Mutating a minibinder against the toxin RelE

The surface covered by this binder ran along a helical stretch of its target, where small alanine side chains sat among a glutamate, a tryptophan and other polar and nonpolar residues, with loops and strands at the margins. The target was the addiction module toxin RelE from the Parcubacteria group, and the binder was an 87-residue miniprotein. Every structure and outcome here was computed, so the verdicts describe predicted interface quality, untested by experiment.

Target sequence: MAWVYIEREQFVRLCEKVGVSCAVREAICAWAPTVTNKFETSRQKLVYRSPNNRYEAWAAGIPNPDSNKGKSGGYRIVYFIDLVEGAINLDFIAERNELGFRDEGHRKKDRYNEYIRGLKDYLKTLE

Starting binder: SPRRLAEAIVRAIRILLGLDAPPEARGEEEEDAYTLRARVTSPKAPEILSEGQTLSRESPTSDGLIIHITIRRDGDSLIINVRVRRA

Mutations were always in the binder. Each candidate was built from and compared with the baseline, meaning the best design up to that point.

1. The first candidate carried Arg11→Ile/Thr61→Met. Arg11, in the first helix, had no steady target contact, and Thr61, in strand 3, grazed target Cys22. It scored below the baseline and was dropped. Met61 packed against Cys22 while Ile11 stayed out of contact, so the contacts did not explain the decline.

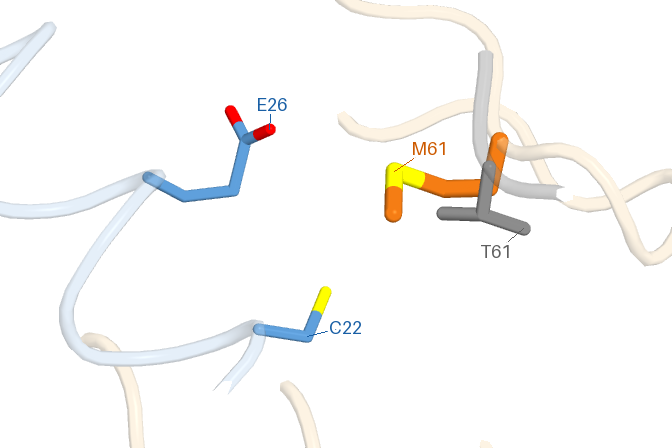
Thr61→Met near target Cys22 and Glu26, with the old side chain gray, the new one orange and target residues blue. Each close-up shows one of several predicted models, with close polar atoms joined by dashes; the text follows the consensus of the predictions, so the two can differ.

2. Ala12→Pro/Leu49→Phe changed a helix residue resting on target Pro65 and a loop residue brushing target Asn37. The result was about level with the baseline, which stayed. Pro12 touched target Ala27 and Pro65, Phe49 reached Thr34, and the helix gained contacts with target Trp31. However, binder Ile15 and Leu16 lost Pro65 and binder Ile48 lost Thr34, so gains and losses may have cancelled.

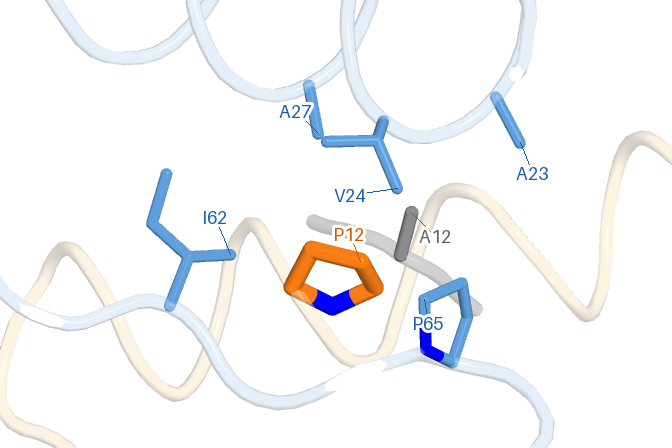
Ala12→Pro with target Ala23, Ala27 and Pro65.

3. Next came Leu5→Ile/Leu16→His/Leu55→Met. Leu5 lay against target Cys22 and Ala23, Leu55 against Pro33, and Leu16 in a nonpolar patch of target Ala27, Ile28, Trp31, Ile62 and Pro65. This candidate scored far below the baseline. No reliable pose emerged. A polar histidine in that greasy patch was a plausible cause, though the other mutations could have contributed.

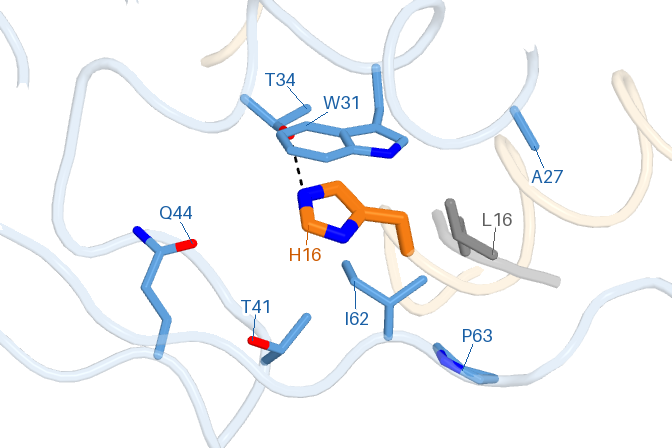
Leu16→His with target Ala27, Trp31 and Ile62 among the residues drawn.

4. Leu16→Phe/Glu47→Lys/Ile71→Ala altered the same helix leucine, plus loop residue Glu47 and strand 4 residue Ile71, which skimmed target Asn37 and Ala30 respectively. It came in below the baseline and could not be placed confidently on the target. Phenylalanine is nonpolar, but its rigid ring may have fitted the patch less well than leucine; its effect was not isolated.

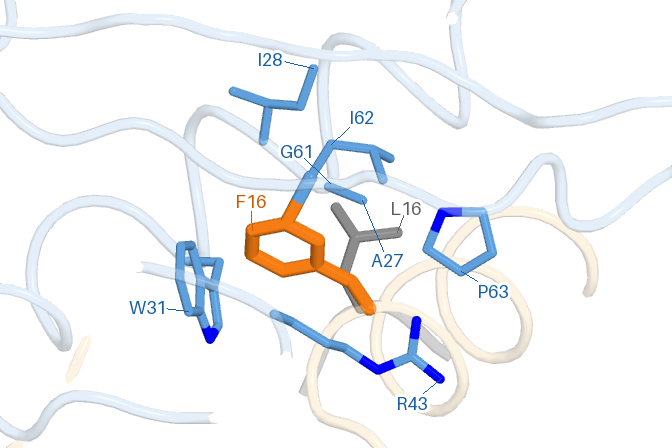
Leu16→Phe near target Ala27, Ile28, Trp31 and Ile62.

5. In Glu47→Asp/Ile67→Tyr, the loop glutamate near target Asn37 was shortened, and a strand 4 isoleucine lying against target Glu26 became aromatic. The pair fell far below the baseline. Without a trustworthy pose, crowding of Glu26 by the larger tyrosine was only a guess.

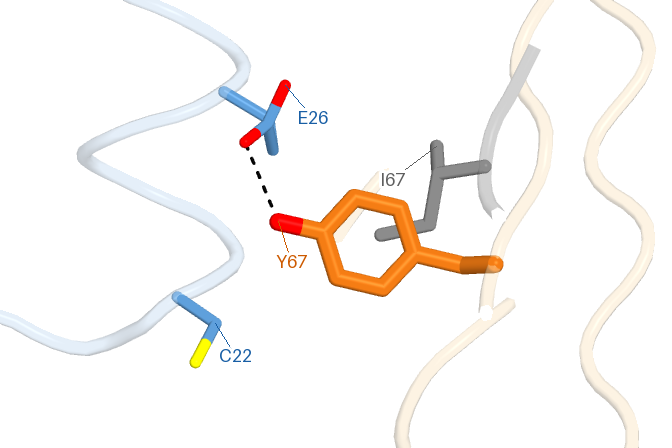
Ile67→Tyr beside target Cys22 and Glu26.

6. Thr54→Ile/Ile69→Trp replaced a loop residue with no steady contact and a strand 4 residue that only just reached target Glu26 and Ala30. It scored far above the starting design and became the baseline. Trp69 hydrogen-bonded to Glu26 and covered target Cys29 and Ala30, while binder Leu17 gained packing against target Trp31. Ile54 made no steady contact, so the likelier contributor was tryptophan, whose broad ring can cover small side chains while its NH donates to a carboxylate.

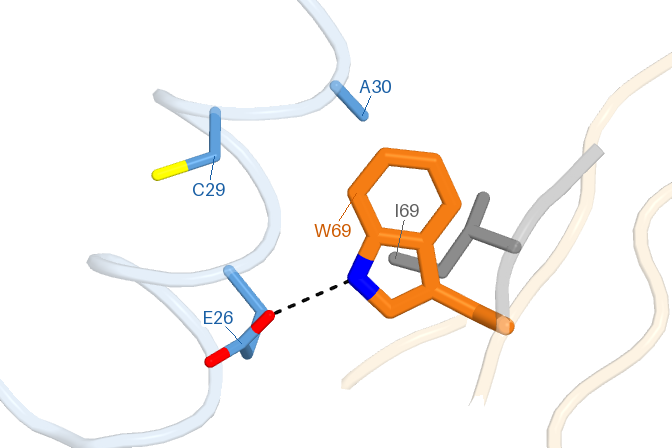
Ile69→Trp with target Glu26, Cys29 and Ala30.

7. Thr61→Leu/Trp69→Val changed the threonine at the edge of target Cys22 and the tryptophan spanning target Glu26, Cys29 and Ala30. The candidate landed far below the baseline. Leu61 packed against Cys22, but Val69 kept only a faint touch on Glu26. Losing both the hydrogen bond and the ring's coverage probably hurt, consistent with the short reach of the original isoleucine.

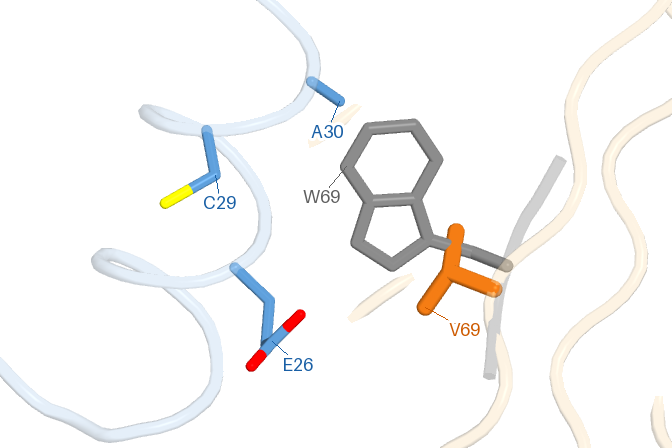
Trp69→Val with target Glu26, Cys29 and Ala30.

8. The next pair was Leu49→His/Arg57→Trp. Leu49 lightly touched target Thr34 and Asn37. Arg57, on strand 3, formed salt bridges with target Glu7 and Glu26, hydrogen-bonded to Tyr5 and packed against Cys29, though it sat near the target's positive Arg25. This scored far below the baseline, with no dependable pose. Tryptophan cannot form salt bridges, making the lost charge a reasonable suspect.

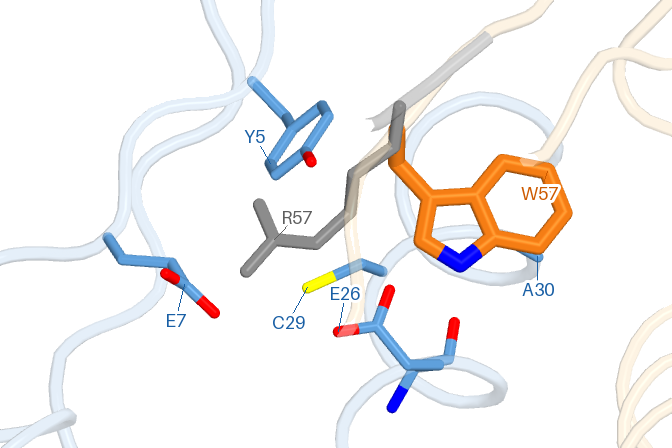
Arg57→Trp laid onto the earlier design's pose, with target Tyr5, Glu7, Glu26 and Cys29.

9. Leu5→Ile/Ala8→Leu/Leu49→Glu involved residues with only glancing contacts in this baseline: Leu5 with target Cys22 and Ala23, Ala8 with Ala23, and Leu49 with Thr34 and Asn37. It finished far below the baseline, and its placement was uncertain. Leucine may have been too bulky at position 8, and β-branched isoleucine suits helices less well than leucine, but no single cause could be assigned.

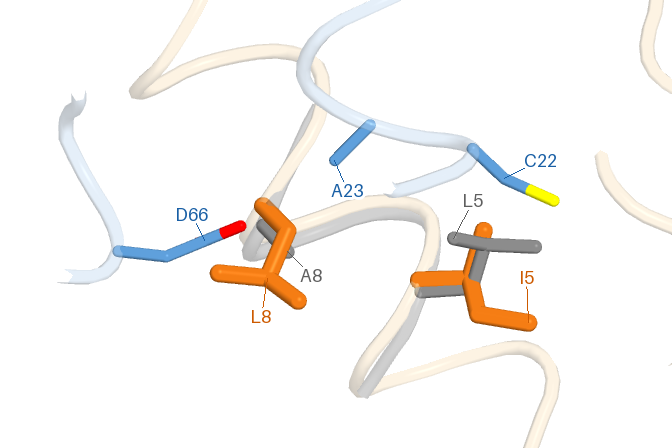
Ala8→Leu/Leu5→Ile laid onto the earlier design's pose, with target Cys22, Ala23 and Asp66.

10. Ser59→Arg/Asn81→Asp replaced a strand 3 serine hydrogen-bonded to target Glu26 and a strand 5 asparagine without steady contacts. Scoring above the baseline, it was carried forward with both mutations. Arg59 formed a salt bridge with Glu26, while Asp81 stayed off the interface. The new charge pair presumably outweighed any repulsion from nearby target Arg25.

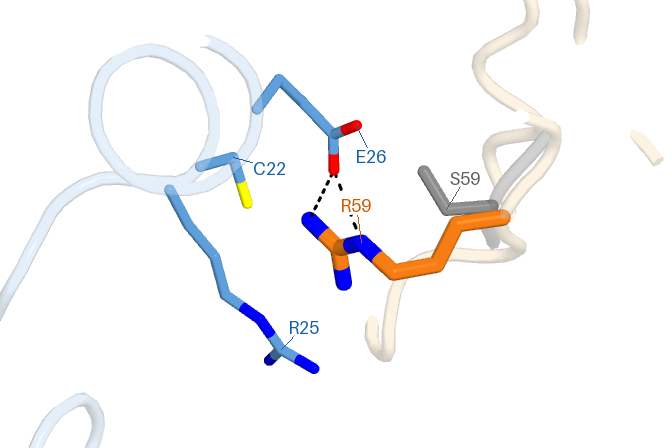
Ser59→Arg with target Cys22, Arg25 and Glu26.

11. Ala12→Arg/Ser50→Pro changed the helix alanine on target Pro65 and a loop serine grazing target Asn37. It roughly tied the baseline and was not kept. Arg12 packed against target Ala23, Val24 and Pro65 and formed a salt bridge with Asp66, while Pro50 had no steady contact. Binder Leu5 lost Ala23 and binder Ile15 lost target Pro63, perhaps offsetting the gains.

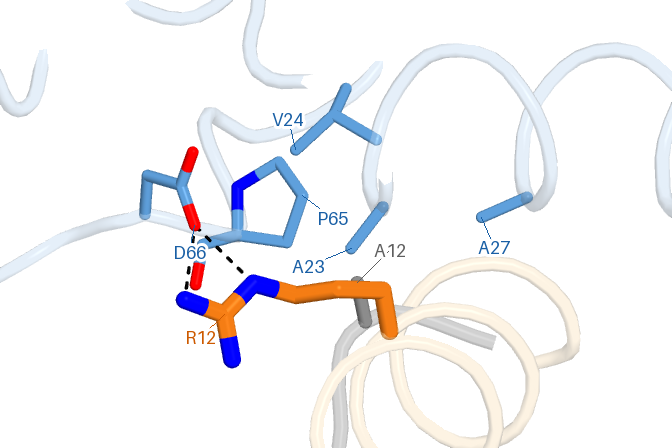
Ala12→Arg with target Ala23, Val24, Pro65 and Asp66.

12. In Arg14→Met/Arg37→Ser/Glu47→Arg, the arginines of helix 1 and strand 2 had no steady target contact, and Glu47 brushed target Asn37 and Lys38. The candidate scored above the baseline and replaced it. Met14 and Ser37 remained out of contact, and Arg47 only skimmed target Asn37 and Phe39. Binder Ser50 gained a hydrogen bond to Asn37 as binder Ile48 left target Thr34. The loop may have settled differently, but the contacts offered no clear explanation.

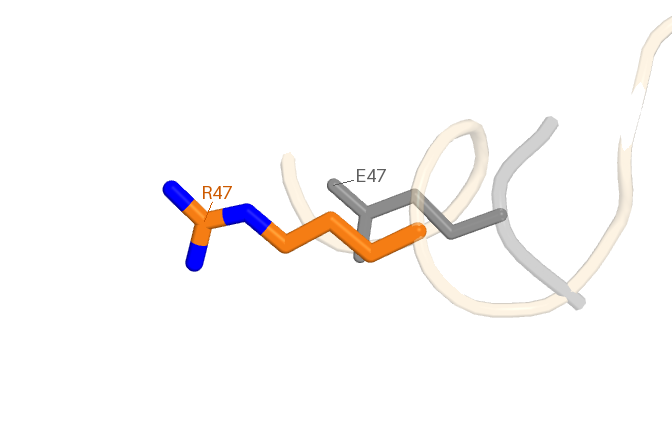
Glu47→Arg, with no target residue close enough to draw.

13. Ala12→Gln/Ile71→Tyr enlarged the alanine on target Pro65 and the isoleucine just reaching target Ala30. It scored far below the baseline. Gln12 added target Ala23 and Val24, Tyr71 packed against Ala30 and hydrogen-bonded to its backbone, and binder Ile15 lost target Pro63. These contacts hardly explained so large a fall. Since candidates with proline or arginine at position 12 had held level, suspicion leaned toward the tyrosine.

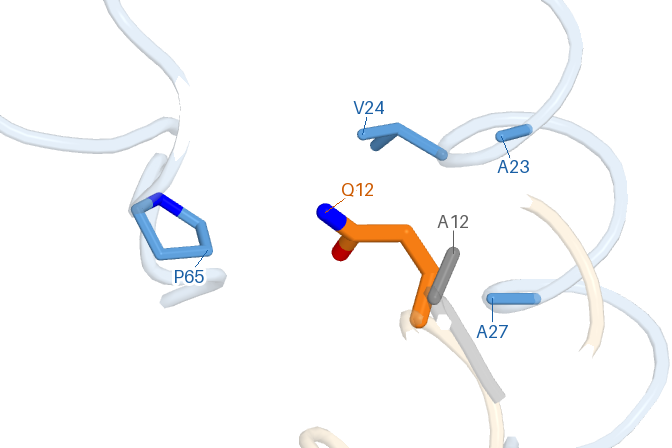
Ala12→Gln with target Ala23, Val24, Ala27 and Pro65.

14. Ser56→Val/Arg57→Met/Ile71→Leu followed. Ser56 grazed target Trp3 and Tyr5, Ile71 grazed Ala30, and Arg57 bridged target Glu7 and Glu26 while lying against Tyr5 and Cys29. The result was below the baseline. Val56 had no steady contact and Leu71 remained marginal. Met57 preserved the packing without the salt bridges, suggesting that charge mattered there, even though binder Arg59 picked up Glu7.

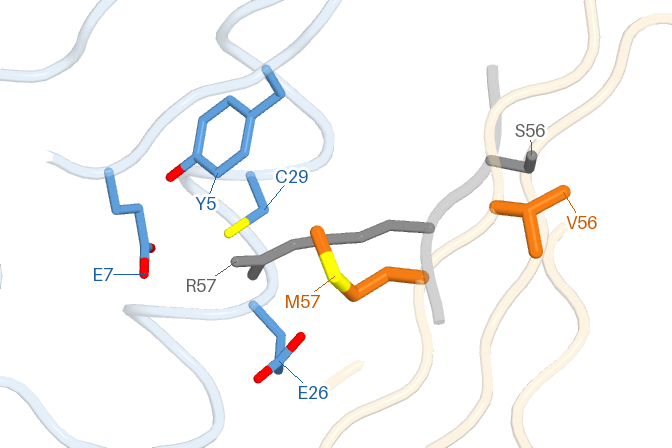
Arg57→Met/Ser56→Val with target Tyr5, Glu7, Glu26 and Cys29.

15. Ile15→Phe/Leu17→Phe/Leu49→Phe put rings where Ile15 met target Pro63 and Pro65, Leu17 met Trp31, and Leu49 brushed Asn37. This one scored below the baseline. Phe15 added target Asn64, Phe17 added Ala30 and Thr34, and Phe49 skimmed target Phe39. Meanwhile binder Leu5, Ala12 and Leu16 lost target Ala23, Pro65 and Ile62 respectively, as if the added bulk had shifted the helix.

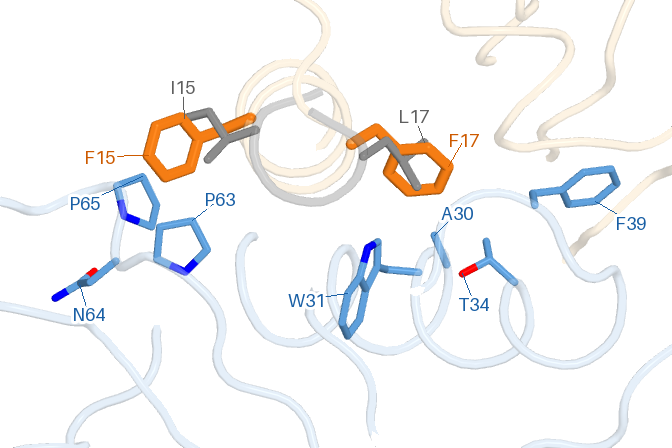
Leu17→Phe/Ile15→Phe near target Trp31, Thr34, Pro63 and Pro65.

16. Arg11→Tyr/Arg57→Tyr/Ile71→Leu replaced an arginine grazing target Pro65, the arginine paired with target Glu7 and Glu26, and the isoleucine near target Ala30. It ended below the baseline. Tyr11 packed against Pro65 and Leu71 changed little, while Tyr57 kept only target Cys29. Binder Arg59 again reached Glu7, apparently without making up for the missing salt bridges.

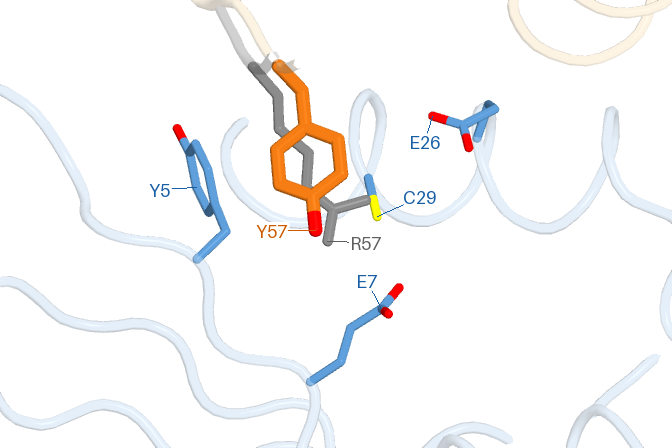
Arg57→Tyr with target Tyr5, Glu7, Glu26 and Cys29.

17. Leu16→Arg/Leu17→Val/Ile54→Val changed the leucine in the nonpolar patch, its neighbour on target Trp31, and a loop residue brushing target Met1. The candidate scored far below the baseline. Arg16 retained target Trp31 and Ile62 and hydrogen-bonded to the Trp31 backbone, but lost Ala27, Ile28 and Pro65. Val17 scarcely reached Trp31, and Val54 made a backbone hydrogen bond with Met1. A charge in the patch, together with thinner packing, probably cost more than the new bonds returned.

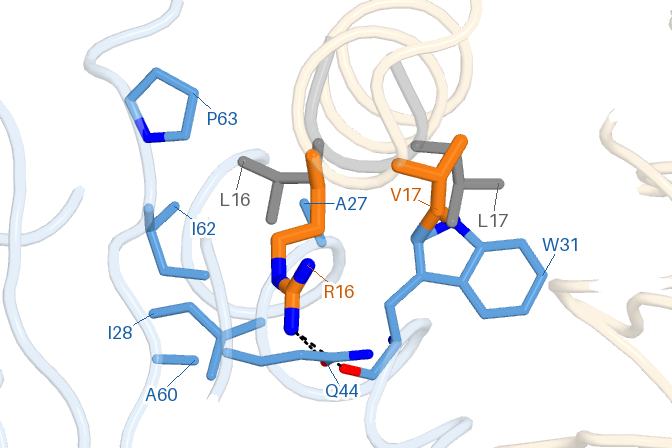
Leu16→Arg/Leu17→Val near target Ala27, Ile28, Trp31 and Ile62.

18. In Leu5→Met/Ile15→Phe/Ile48→Val, Leu5 had touched target Cys22 and Ala23, and Ile15 target Pro63 and Pro65. Ile48 had packed against target Phe39, with a backbone hydrogen bond to Asn37. The combination scored below the baseline. Met5 lost Ala23, Phe15 kept both prolines, and Val48 switched to target Thr34 and Lys38, while binder Ser50 lost its bond to Asn37. The rearranged loop may have contributed, although Phe15 had also appeared in an earlier decline.

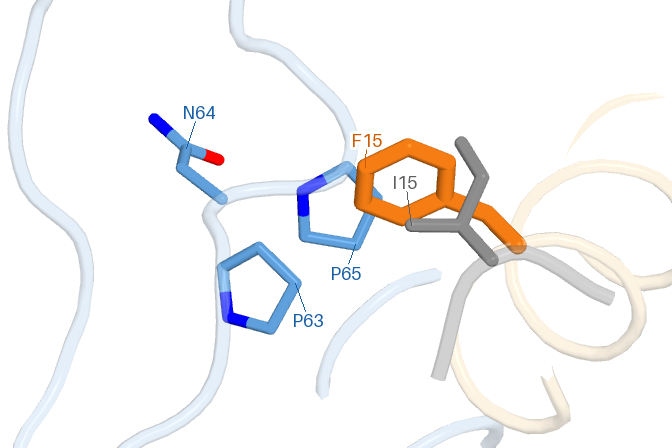
Ile15→Phe with target Pro63, Asn64 and Pro65.

The best design was candidate 12, which had a confidently predicted interface and scored far above the start. It carried Arg14→Met/Arg37→Ser/Glu47→Arg/Thr54→Ile/Ser59→Arg/Ile69→Trp/Asn81→Asp.

Final binder: SPRRLAEAIVRAIMILLGLDAPPEARGEEEEDAYTLSARVTSPKAPRILSEGQILSRERPTSDGLIIHWTIRRDGDSLIIDVRVRRA

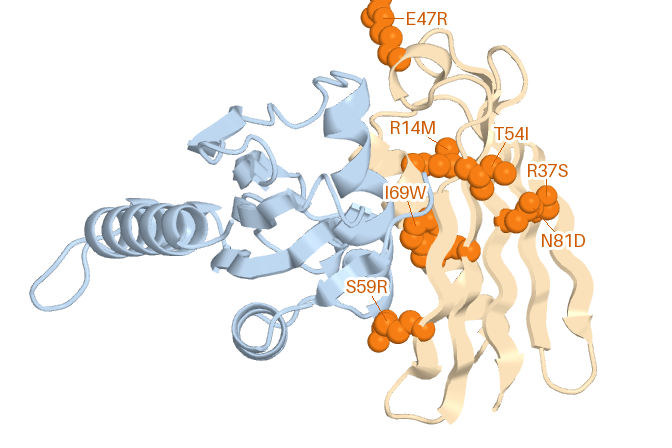
The whole final complex, with the target pale blue, the binder pale orange and side chains that differ from the start as orange spheres.

For this target, the predictions favored a binder helix with moderately sized nonpolar side chains: Leu16 in the patch around target Trp31 and Ile62, Leu17 against Trp31, and Ile15 on target Pro63 and Pro65. On the binder's strands, they favored surrounding target Glu26 with Trp69 for coverage and a hydrogen bond, Ile67 for packing, and Arg57 and Arg59 for positive charge, with Arg57 also reaching target Glu7. Binder loop residues Ile48, Ser50 and Gln53 completed the modelled interface by hydrogen-bonding to target Asn37.

The predictions disfavored candidates with polar, charged or aromatic residues at binder position 16, neutral ones at 57, smaller aliphatic ones at 69, or rings at 15, 17, 67 and 71. Because the mutations came in groups, each of these preferences remained an inference. Extra contacts alone were a poor guide, especially when they displaced existing ones.